# Refining a minibinder against ribosomal protein bL9

The target is bL9, a protein of the large ribosomal subunit, here from Pseudomonadota. The site in question combines helical, loop and strand residues from both its N-terminal and C-terminal parts.

Target sequence: MQIILLDKVVNLGNLGEIVKVKDGYARNFLIPSGRARRATEANKAEFEAKRAELEKAAAAKLAEAQAQGEKLGGTTVKLTQKAGVDGRLFGSVTNHDIAEELNKQGYKIAKSQVRLPSGPIKTVGDSTVSVALHTDVVVEVTVSVYGETA

Starting binder, 66 residues: MSEYEREMLRDIEAAYERMSGEDERADARLALRVLEKHGIEADENNPQEISTMLGGMYEHLEERAQ

In silico complex, binder last:
């Protein structure tokens, strides 16, 4: 499927570029999230008519994400989970648990924005996770997991 | 890139190849299987959230694969 980008997308291109992608990626993510539209002649014309507005909106989204990133980056999130004496959690710490704790601290983070580089955390200790605020704004957060005996 | 991340990227790409793009619930079930396999929590009754989470993970992993 050929699409026109309405915002910058990693490894695809910049706002206004026409790129070819898999149908599922376009129809289930890029188009519904407002990152792209099908590259029909009508949509190309509409894009050109709205280019300045789209560029202004993209700049505002980036600026907001940068401000959030300055507050969030380097933050430590502390979670307590049931663990054995060896430090293994009975369950795990997921993207949901991390997002929920961040939001208790006054951030507005969706669990879809939390990236766990090695999957769910299964041991006590410190781990680094990524929070994707924007295509160009990804910050690191330290997750400190403390053990609680059952 | 970790072995876990490479496997996840592979699974996401396979899921996108199977998606029709015309059946939101069927496509969301394909996405949910990948998320559940890799221990990522999603609201199973929210197809749009599930699809957004898969897309976000794909975007992140593609950047890391460079």
């Amino acid at each position: 499927m050929q699409i026109i980008l309405l915002d910058k997308v990693v490894n695809l291109g910049n706002l206004g570029e026409i790129v070819k992608v898999k149908d599922g990626y376009a129809r289930n993510f890029l188009i519904p999230s407002g990152r792209a539209r099908r590259a029909t002649e009508a949509n190309k014309a509409e894009f050109e008519a709205k280019r300045a507005e789209l560029e202004k909106a993209a700049a505002a989204k980036l600026a907001e994400a940068q401000a959030q990133g300055e507050k969030l980056g380097g933050t430590t999130v502390k979670l307590t989970q049931k663990a054995g004496v060896d430090g293994r959690l009975f369950g795990s710490v997921t993207n949901h648990d991390i997002a929920e704790e961040l939001n208790k601290q006054g951030y507005k983070i969706a669990k879809s924005q939390v990236r766990l580089p090695s999957g769910p955390i299964k041991t006590v200790g410190d781990s680094t996770v990524s929070v994707a605020l924007h295509t160009d704004v990804v910050v690191e957060v330290t997750v400190s997991v403390y053990g609680e005996t059952a | 890139m970790s072995e876990y991340e490479r496997e996840m990227l592979r699974d996401i790409e396979a899921a996108y190849e199977r998606m029709s793009g015309e059946d939101e619930r069927a496509d969301a079930r394909l996405a949910l299987r990948v998320l559940e396999k890799h221990g990522i929590e999603a609201d199973e009754n929210n197809p749009q959230e599930i699809s957004t989470m898969l897309g976000g993970m794909y975007e992140h992993l593609e950047e890391r694969a460079q």

All structures and changes in binding described here come from computation and have not been checked by experiment. Each design is made from, and compared with, the best one so far, called the reference. Replacements always refer to the binder. The first reference is the starting sequence, which the model cannot place on the target with confidence.

## 1. Asp27→Ser

Asp27→Ser, in helix 2, decreases predicted affinity. It exchanges a negative charge for a small hydroxyl group, but neither version docks reliably, so there are no contacts to explain the decline. The reference keeps Asp27.

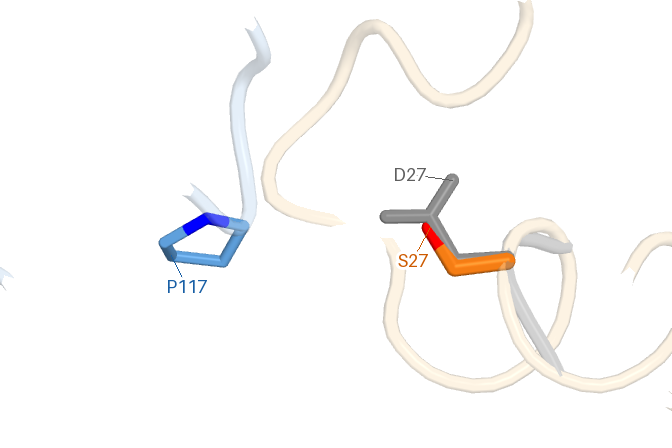
Asp27→Ser near target Pro117, with the old binder laid onto the new pose; in the close-ups, old side chains are gray, new ones orange and target residues blue. In every panel, a dashed line is a polar contact in that particular model; the text follows the consensus of the predictions, so the two can differ.

## 2. Tyr4→Arg/Met53→Glu

With Tyr4→Arg in helix 1 and Met53→Glu in helix 3, predicted affinity decreases. Both put a charge in place of a largely nonpolar side chain. The binder's position remains uncertain, and the effects of the two cannot be separated. Neither is kept.

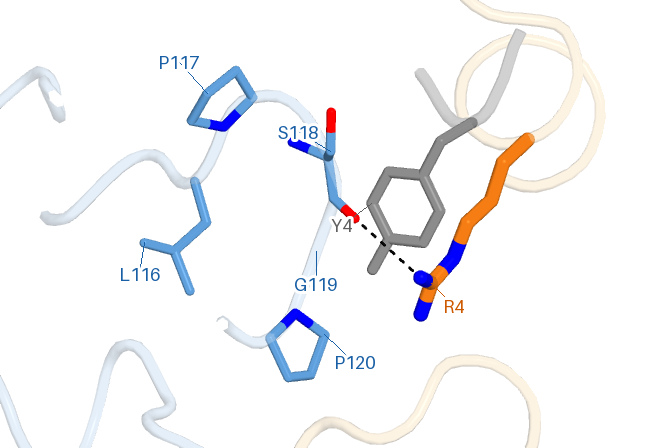
Tyr4→Arg beside the target loop from Leu116 to Pro120.

## 3. Ser51→Phe

Ser51→Phe, in helix 3, brings a large increase in predicted affinity. The binder now settles into a credible pose, with Phe51 lying against target Asn28. A flat ring offers the Asn side chain far more surface than serine can, which may help fix the helix in place. This design becomes the reference.

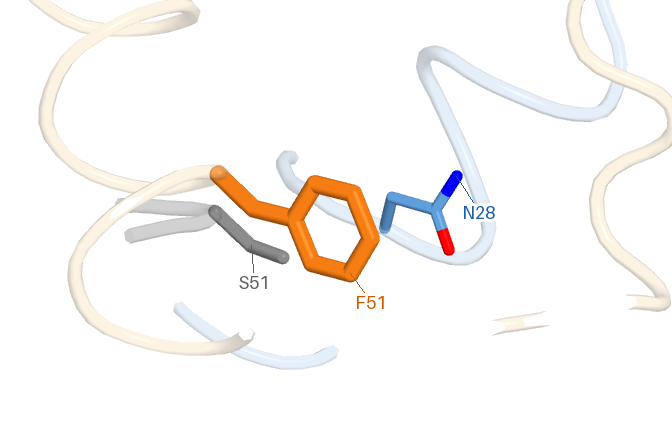
Ser51→Phe next to target Asn28.

## 4. Phe51→Pro

Predicted affinity decreases sharply with Phe51→Pro. The ring that rested on target Asn28 is gone, and the pose is uncertain again. Proline also lacks the backbone NH used in helical hydrogen bonding, so it may disturb helix 3 as well. Phe51 stays.

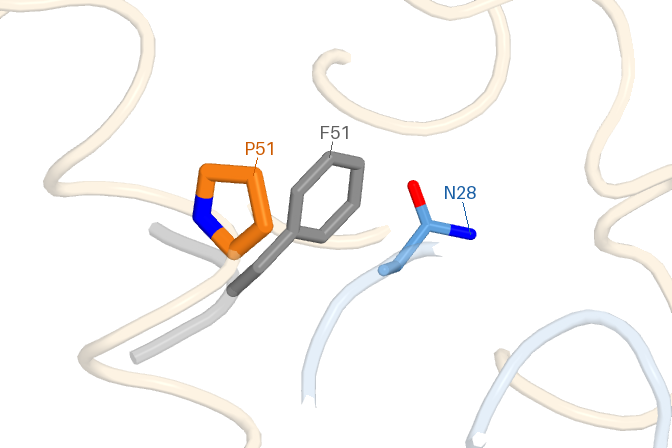
Phe51→Pro next to target Asn28.

## 5. Tyr4→Thr

Tyr4→Thr decreases predicted affinity. In the reference, this helix 1 tyrosine lies along target Pro117, Ser118 and Gly119; with threonine, no dependable pose is found. Aromatic rings sit well against proline and exposed backbone, and the short, branched threonine probably cannot cover that surface. Tyr4 is retained.

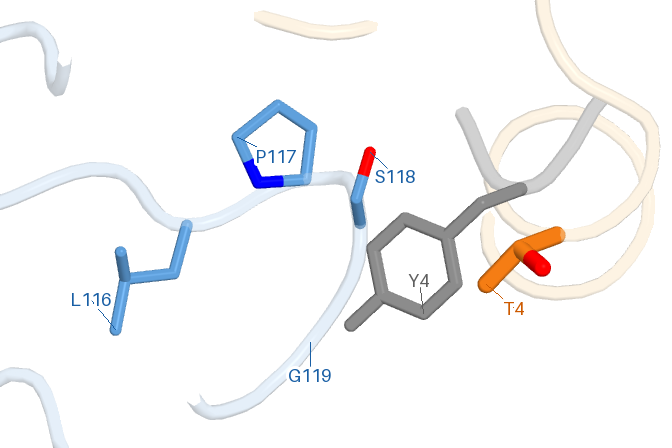
Tyr4→Thr beside target Leu116, Pro117, Ser118 and Gly119.

## 6. Met57→Tyr

Met57→Tyr, in helix 3, strongly increases predicted affinity. Methionine rests against target Arg115. Tyrosine preserves that contact and adds a hydrogen bond to the backbone of target Leu116. The likely advantage is that one side chain does both jobs, with a ring suited to arginine's flat, charged end and a hydroxyl available for hydrogen bonding. Tyr57 joins Phe51 in the new reference.

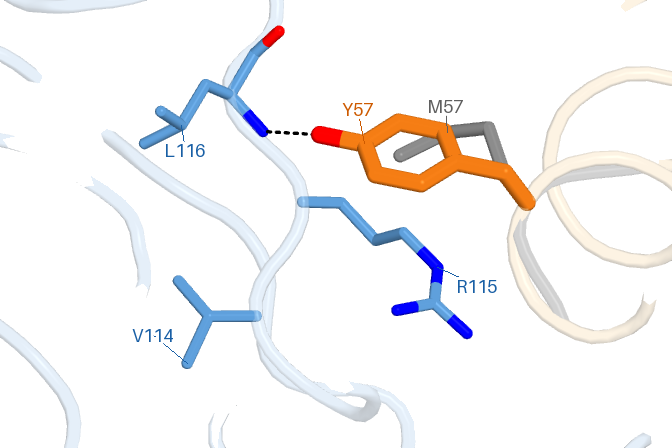
Met57→Tyr with target Val114, Arg115 and Leu116.

## 7. Tyr16→Val

A large decrease in predicted affinity follows Tyr16→Val in helix 1. Tyrosine covers target Gly24 and Tyr25, whereas the valine design has no reliable placement. Glycine leaves room for a broad ring to approach, and valine is probably too short to fill that space. The replacement is dropped.

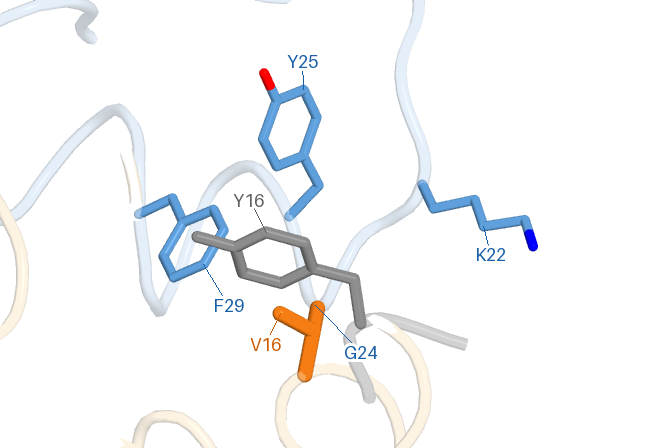
Tyr16→Val near target Lys22, Gly24, Tyr25 and Phe29.

## 8. Gln66→Pro

Gln66→Pro, at the binder's C-terminal tip, decreases predicted affinity. Glutamine leans on target Asn11 and hydrogen-bonds to it, a natural pairing of amides, while proline makes no lasting contact. Binder Tyr57 gains a hydrogen bond to the backbone of target Val114, but this apparently does not compensate. Gln66 remains.

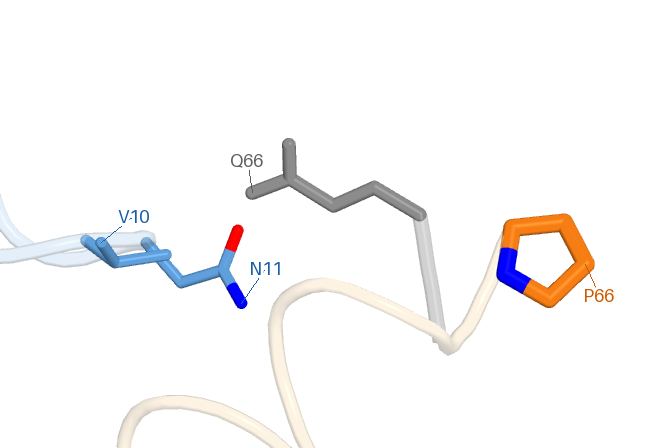
Gln66→Pro beside target Val10 and Asn11.

## 9. His38→Pro/Glu41→Tyr

Combining His38→Pro in helix 2 with Glu41→Tyr in the following loop decreases predicted affinity steeply. His38 only grazes target Gly119 and Pro120. Glu41 is more involved: it lies against target Thr94 and His96, hydrogen-bonds to Thr94, and bonds through its backbone to Asn95. The new design cannot be placed with confidence. Proline may distort the helix, or tyrosine may fit the polar patch poorly. Both are discarded.

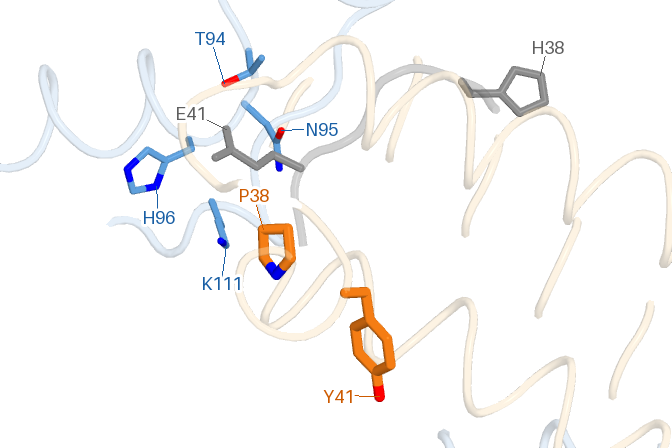
Glu41→Tyr and His38→Pro, laid onto the reference pose, with target Thr94, Asn95, His96 and Lys111.

## 10. Gly39→Asp/Phe51→His

Predicted affinity decreases with Gly39→Asp, in the loop after helix 2, together with Phe51→His. Gly39 merely brushes target Thr94 and Pro120, whereas aspartate rests on Pro120 and forms a salt bridge with target Lys122. His51 stays against target Asn28 and adds a hydrogen bond to it, and binder Tyr57 bonds to the target's Val114 backbone.

These gains do not explain the outcome. Losing glycine's flexibility or phenylalanine's nonpolar face could be responsible. The reference is unchanged.

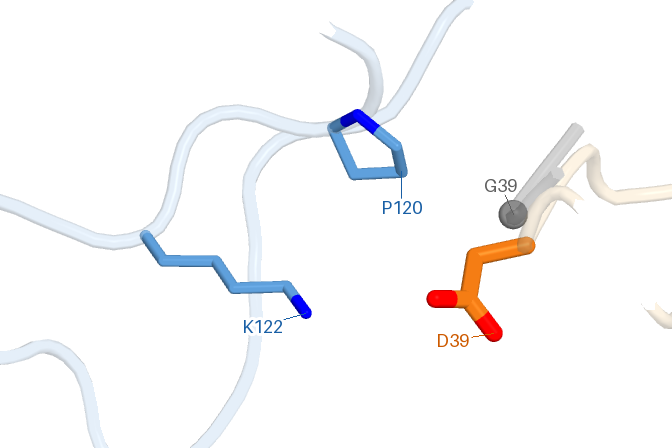
Gly39→Asp with target Pro120 and Lys122.

## 11. Asp43→Leu

Asp43→Leu, in the same loop, causes a large decrease in predicted affinity. Aspartate makes only glancing contact with target Lys111, yet leucine leaves the pose unresolved. So marginal a contact does not account for the loss; aspartate may instead support the loop's shape or the general attraction to a basic patch. Asp43 is kept.

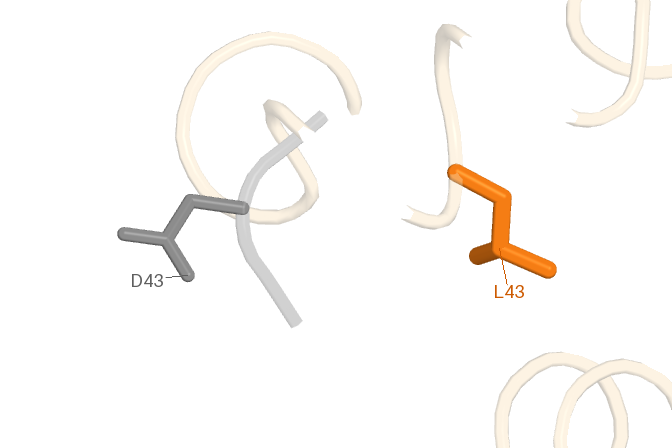
Asp43→Leu, with the variant laid onto the reference pose and no target residue near enough to draw.

## 12. Phe51→Thr

With Phe51→Thr, predicted affinity decreases greatly. Threonine still touches target Asn28 and adds a hydrogen bond to its backbone. Binder Met19 also reaches Asn28 and Tyr57 bonds to the target's Val114 backbone, while binder Glu62 no longer rests on target Asn11. Taken with the serine and histidine designs, this suggests that a hydrogen-bonding group is a poor substitute for phenylalanine's broad nonpolar surface. Phe51 stays.

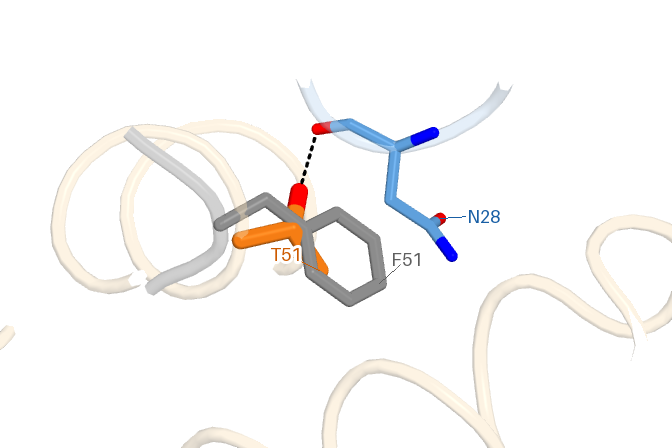
Phe51→Thr next to target Asn28.

## 13. Met53→Lys

Met53→Lys, in helix 3, decreases predicted affinity by a wide margin. Methionine nestles against target Lys111 and Ser112, but with lysine the binder has no trustworthy pose. Repulsion from Lys111 is plausible. Glutamate here was also part of an unfavorable pair in design 2, so the position may simply prefer an uncharged chain. Met53 is retained.

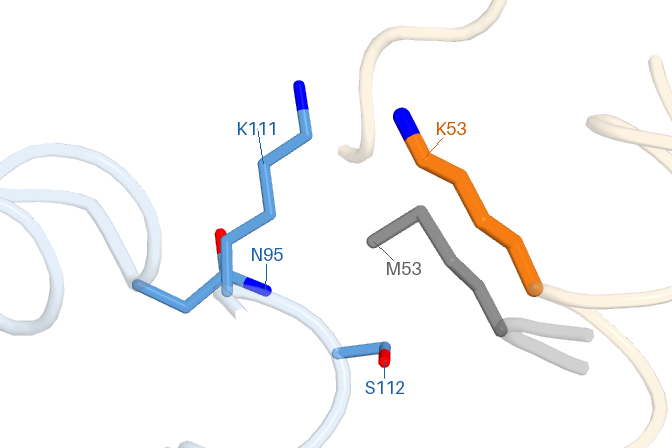
Met53→Lys near target Asn95, Lys111 and Ser112.

## 14. Glu17→Lys/Phe51→Tyr

The pairing of Glu17→Lys in helix 1 with Phe51→Tyr sharply decreases predicted affinity. In the reference, Glu17 lies against target Lys22 and forms a salt bridge with it, while Phe51 covers target Asn28. The new design no longer docks convincingly. Turning an attractive charge pair into a repulsive one is an obvious suspect, but the hydroxyl added at position 51 could also interfere. Neither replacement is adopted.

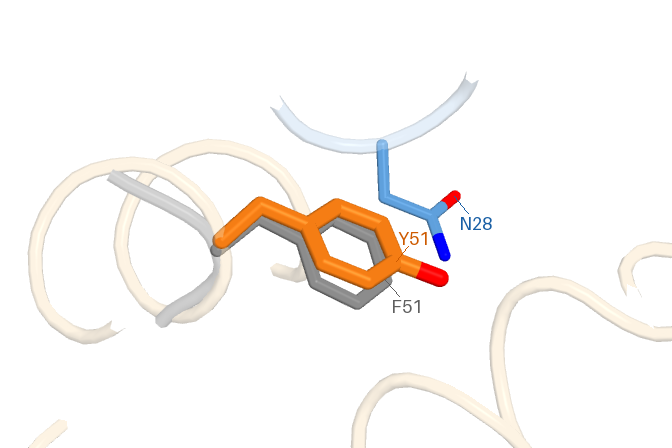
Phe51→Tyr near target Asn28, with the variant laid onto the reference pose.

## 15. Tyr4→Glu

Tyr4→Glu produces a large decrease in predicted affinity. Glutamate hydrogen-bonds to target Ser118 but gives up the ring's packing along Pro117 to Gly119. Elsewhere, binder Ser2 loses its hydrogen bond to the backbone of target Pro117, Glu41 loses its bond to target Thr94, and Met53 comes off target Lys111. Consistent with the threonine and arginine designs, the ring seems to help seat this side of the binder. Tyr4 stays.

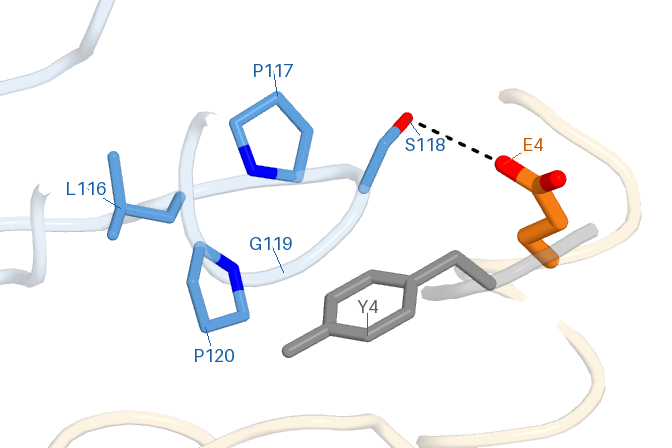
Tyr4→Glu beside the target loop from Leu116 to Pro120.

## 16. His60→Phe/Glu62→Leu

His60→Phe/Glu62→Leu, both in helix 3, increases predicted affinity. His60 rests on target Arg115, and phenylalanine extends that contact to target Ser130 and Val138. Glu62 touches and hydrogen-bonds to target Asn11, whereas leucine settles against target Val10.

Each new side chain meets a valine, so better nonpolar packing probably outweighs the lost hydrogen bond and a new, unfavorable approach of binder Glu63 to target Asp136. Neither replacement can be credited alone, and both enter the reference.

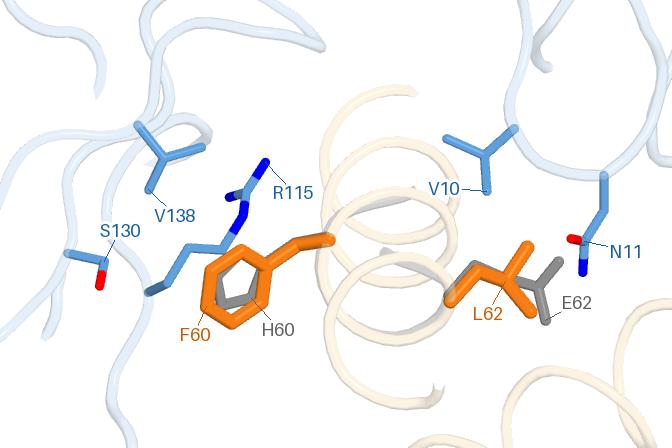
His60→Phe and Glu62→Leu with target Val10, Asn11, Arg115, Ser130 and Val138.

## 17. Glu41→Ala/Gly56→Tyr

Predicted affinity decreases heavily with Glu41→Ala in the loop and Gly56→Tyr in helix 3. Ala41 keeps the backbone hydrogen bond to target Asn95 but loses the packing on Thr94 and His96. Tyr56 keeps glycine's backbone bond to target Arg115 and adds packing on Phe29, Ser112 and Arg115.

Farther away, Tyr57 bonds to the target's Val114 backbone and binder Glu22 moves clear of the like-charged target Asp23. However, binder Ser2 loses its bond to target Pro117, and Glu17 no longer rests on target Lys22. The bulky ring may displace the binder, or the lost glutamate may be the greater cost. Both replacements are set aside.

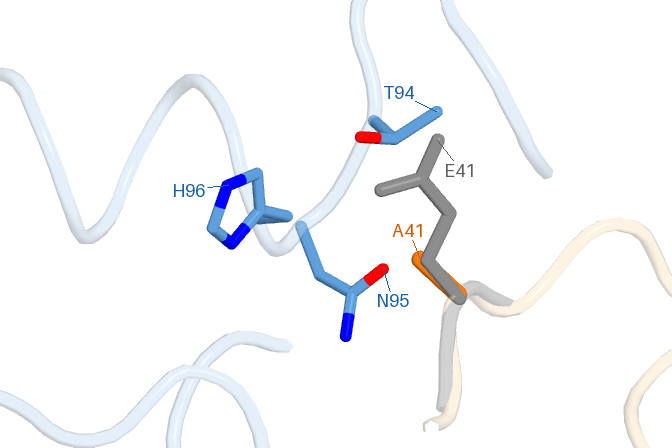
Glu41→Ala with target Thr94, Asn95 and His96.

## 18. Tyr16→Met

Tyr16→Met decreases predicted affinity. Methionine keeps contact with target Tyr25 but trades Gly24 for Phe29. Binder Met19 makes the same trade, Phe51 also reaches Phe29, and Asp27 rests on target Asn28. Meanwhile, binder Tyr4 comes off target Pro117, and Glu17 loses its packing on target Lys22. Methionine's length may preserve a pose where valine could not, but neither seems to match the ring's fit over Gly24. Tyr16 remains.

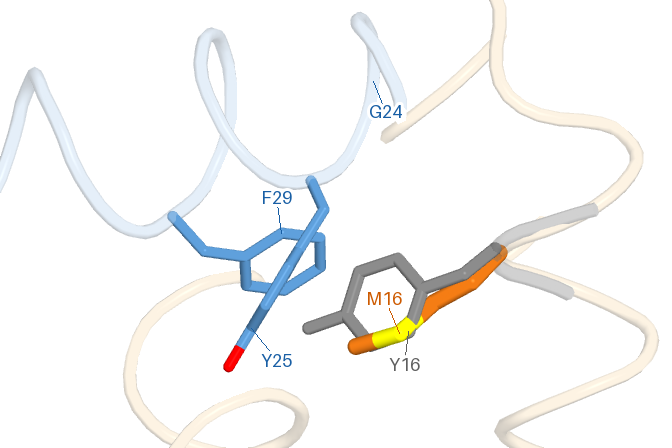
Tyr16→Met with target Gly24, Tyr25 and Phe29.

## 19. Gln48→Leu

Gln48→Leu, in helix 3, leaves predicted affinity essentially unchanged. Both side chains only skim target Pro32, so the more hydrophobic leucine probably has little surface to bury. The reference keeps Gln48.

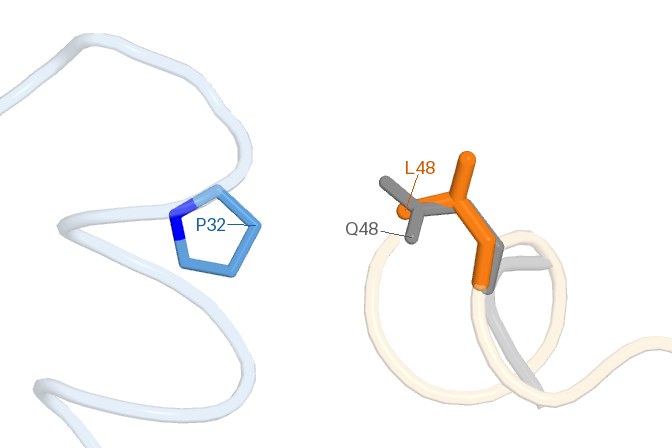
Gln48→Leu near target Pro32.

## The resulting binder

Design 16 is the best overall, carrying Ser51→Phe/Met57→Tyr/His60→Phe/Glu62→Leu, all in helix 3. Its predicted affinity is far above that of the starting sequence, and its interface is modelled with confidence.

Final sequence: MSEYEREMLRDIEAAYERMSGEDERADARLALRVLEKHGIEADENNPQEIFTMLGGYYEFLLERAQ

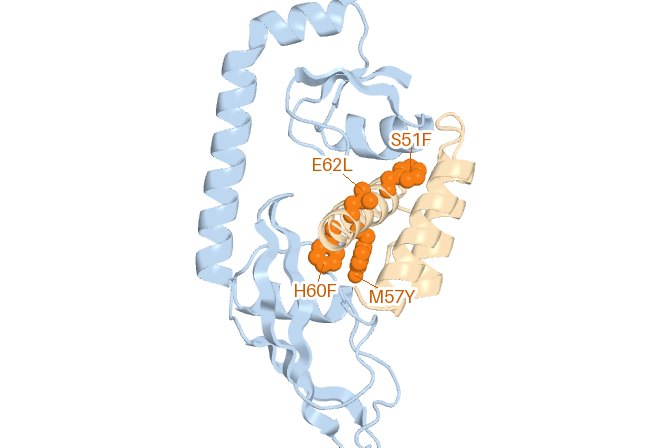
The whole final complex, with the target pale blue, the binder pale orange and the side chains that differ from the start as orange spheres.

## What this target wants from a binder

The predictions favor large, uncharged side chains along helix 3. Position 51 does best with phenylalanine against target Asn28, and position 57 with tyrosine, which meets target Arg115 and the Leu116 backbone. Phe60 and Leu62 are favored as a pair, covering target Arg115, Ser130, Val138 and Val10. Met53 suits the surface of target Lys111 and Ser112. In helix 1, the predictions favor aromatic rings at position 4, along target Pro117 to Gly119, and at position 16, over target Gly24 and Tyr25.

Polar groups complete the modelled interface. Binder Gln66 hydrogen-bonds to target Asn11, and binder Glu41 rests on target Thr94 and His96. Binder Glu17, Glu22, Glu49 and Glu59 form salt bridges with target Lys22, Arg27, Lys111 and Arg35, respectively, although none of these bridges is tested in isolation.

The predictions argue against trading the rings at positions 4, 16 and 51 for smaller or more flexible side chains, even when a hydrogen bond is gained. They also disfavor a charge at 53, leucine at 43, and proline at 51 or 66. Evidence against lysine at 17, proline at 38, aspartate at 39 and tyrosine at 56 is less certain, since each comes with another replacement. On this surface, a new contact appears most useful when it leaves the existing packing in place.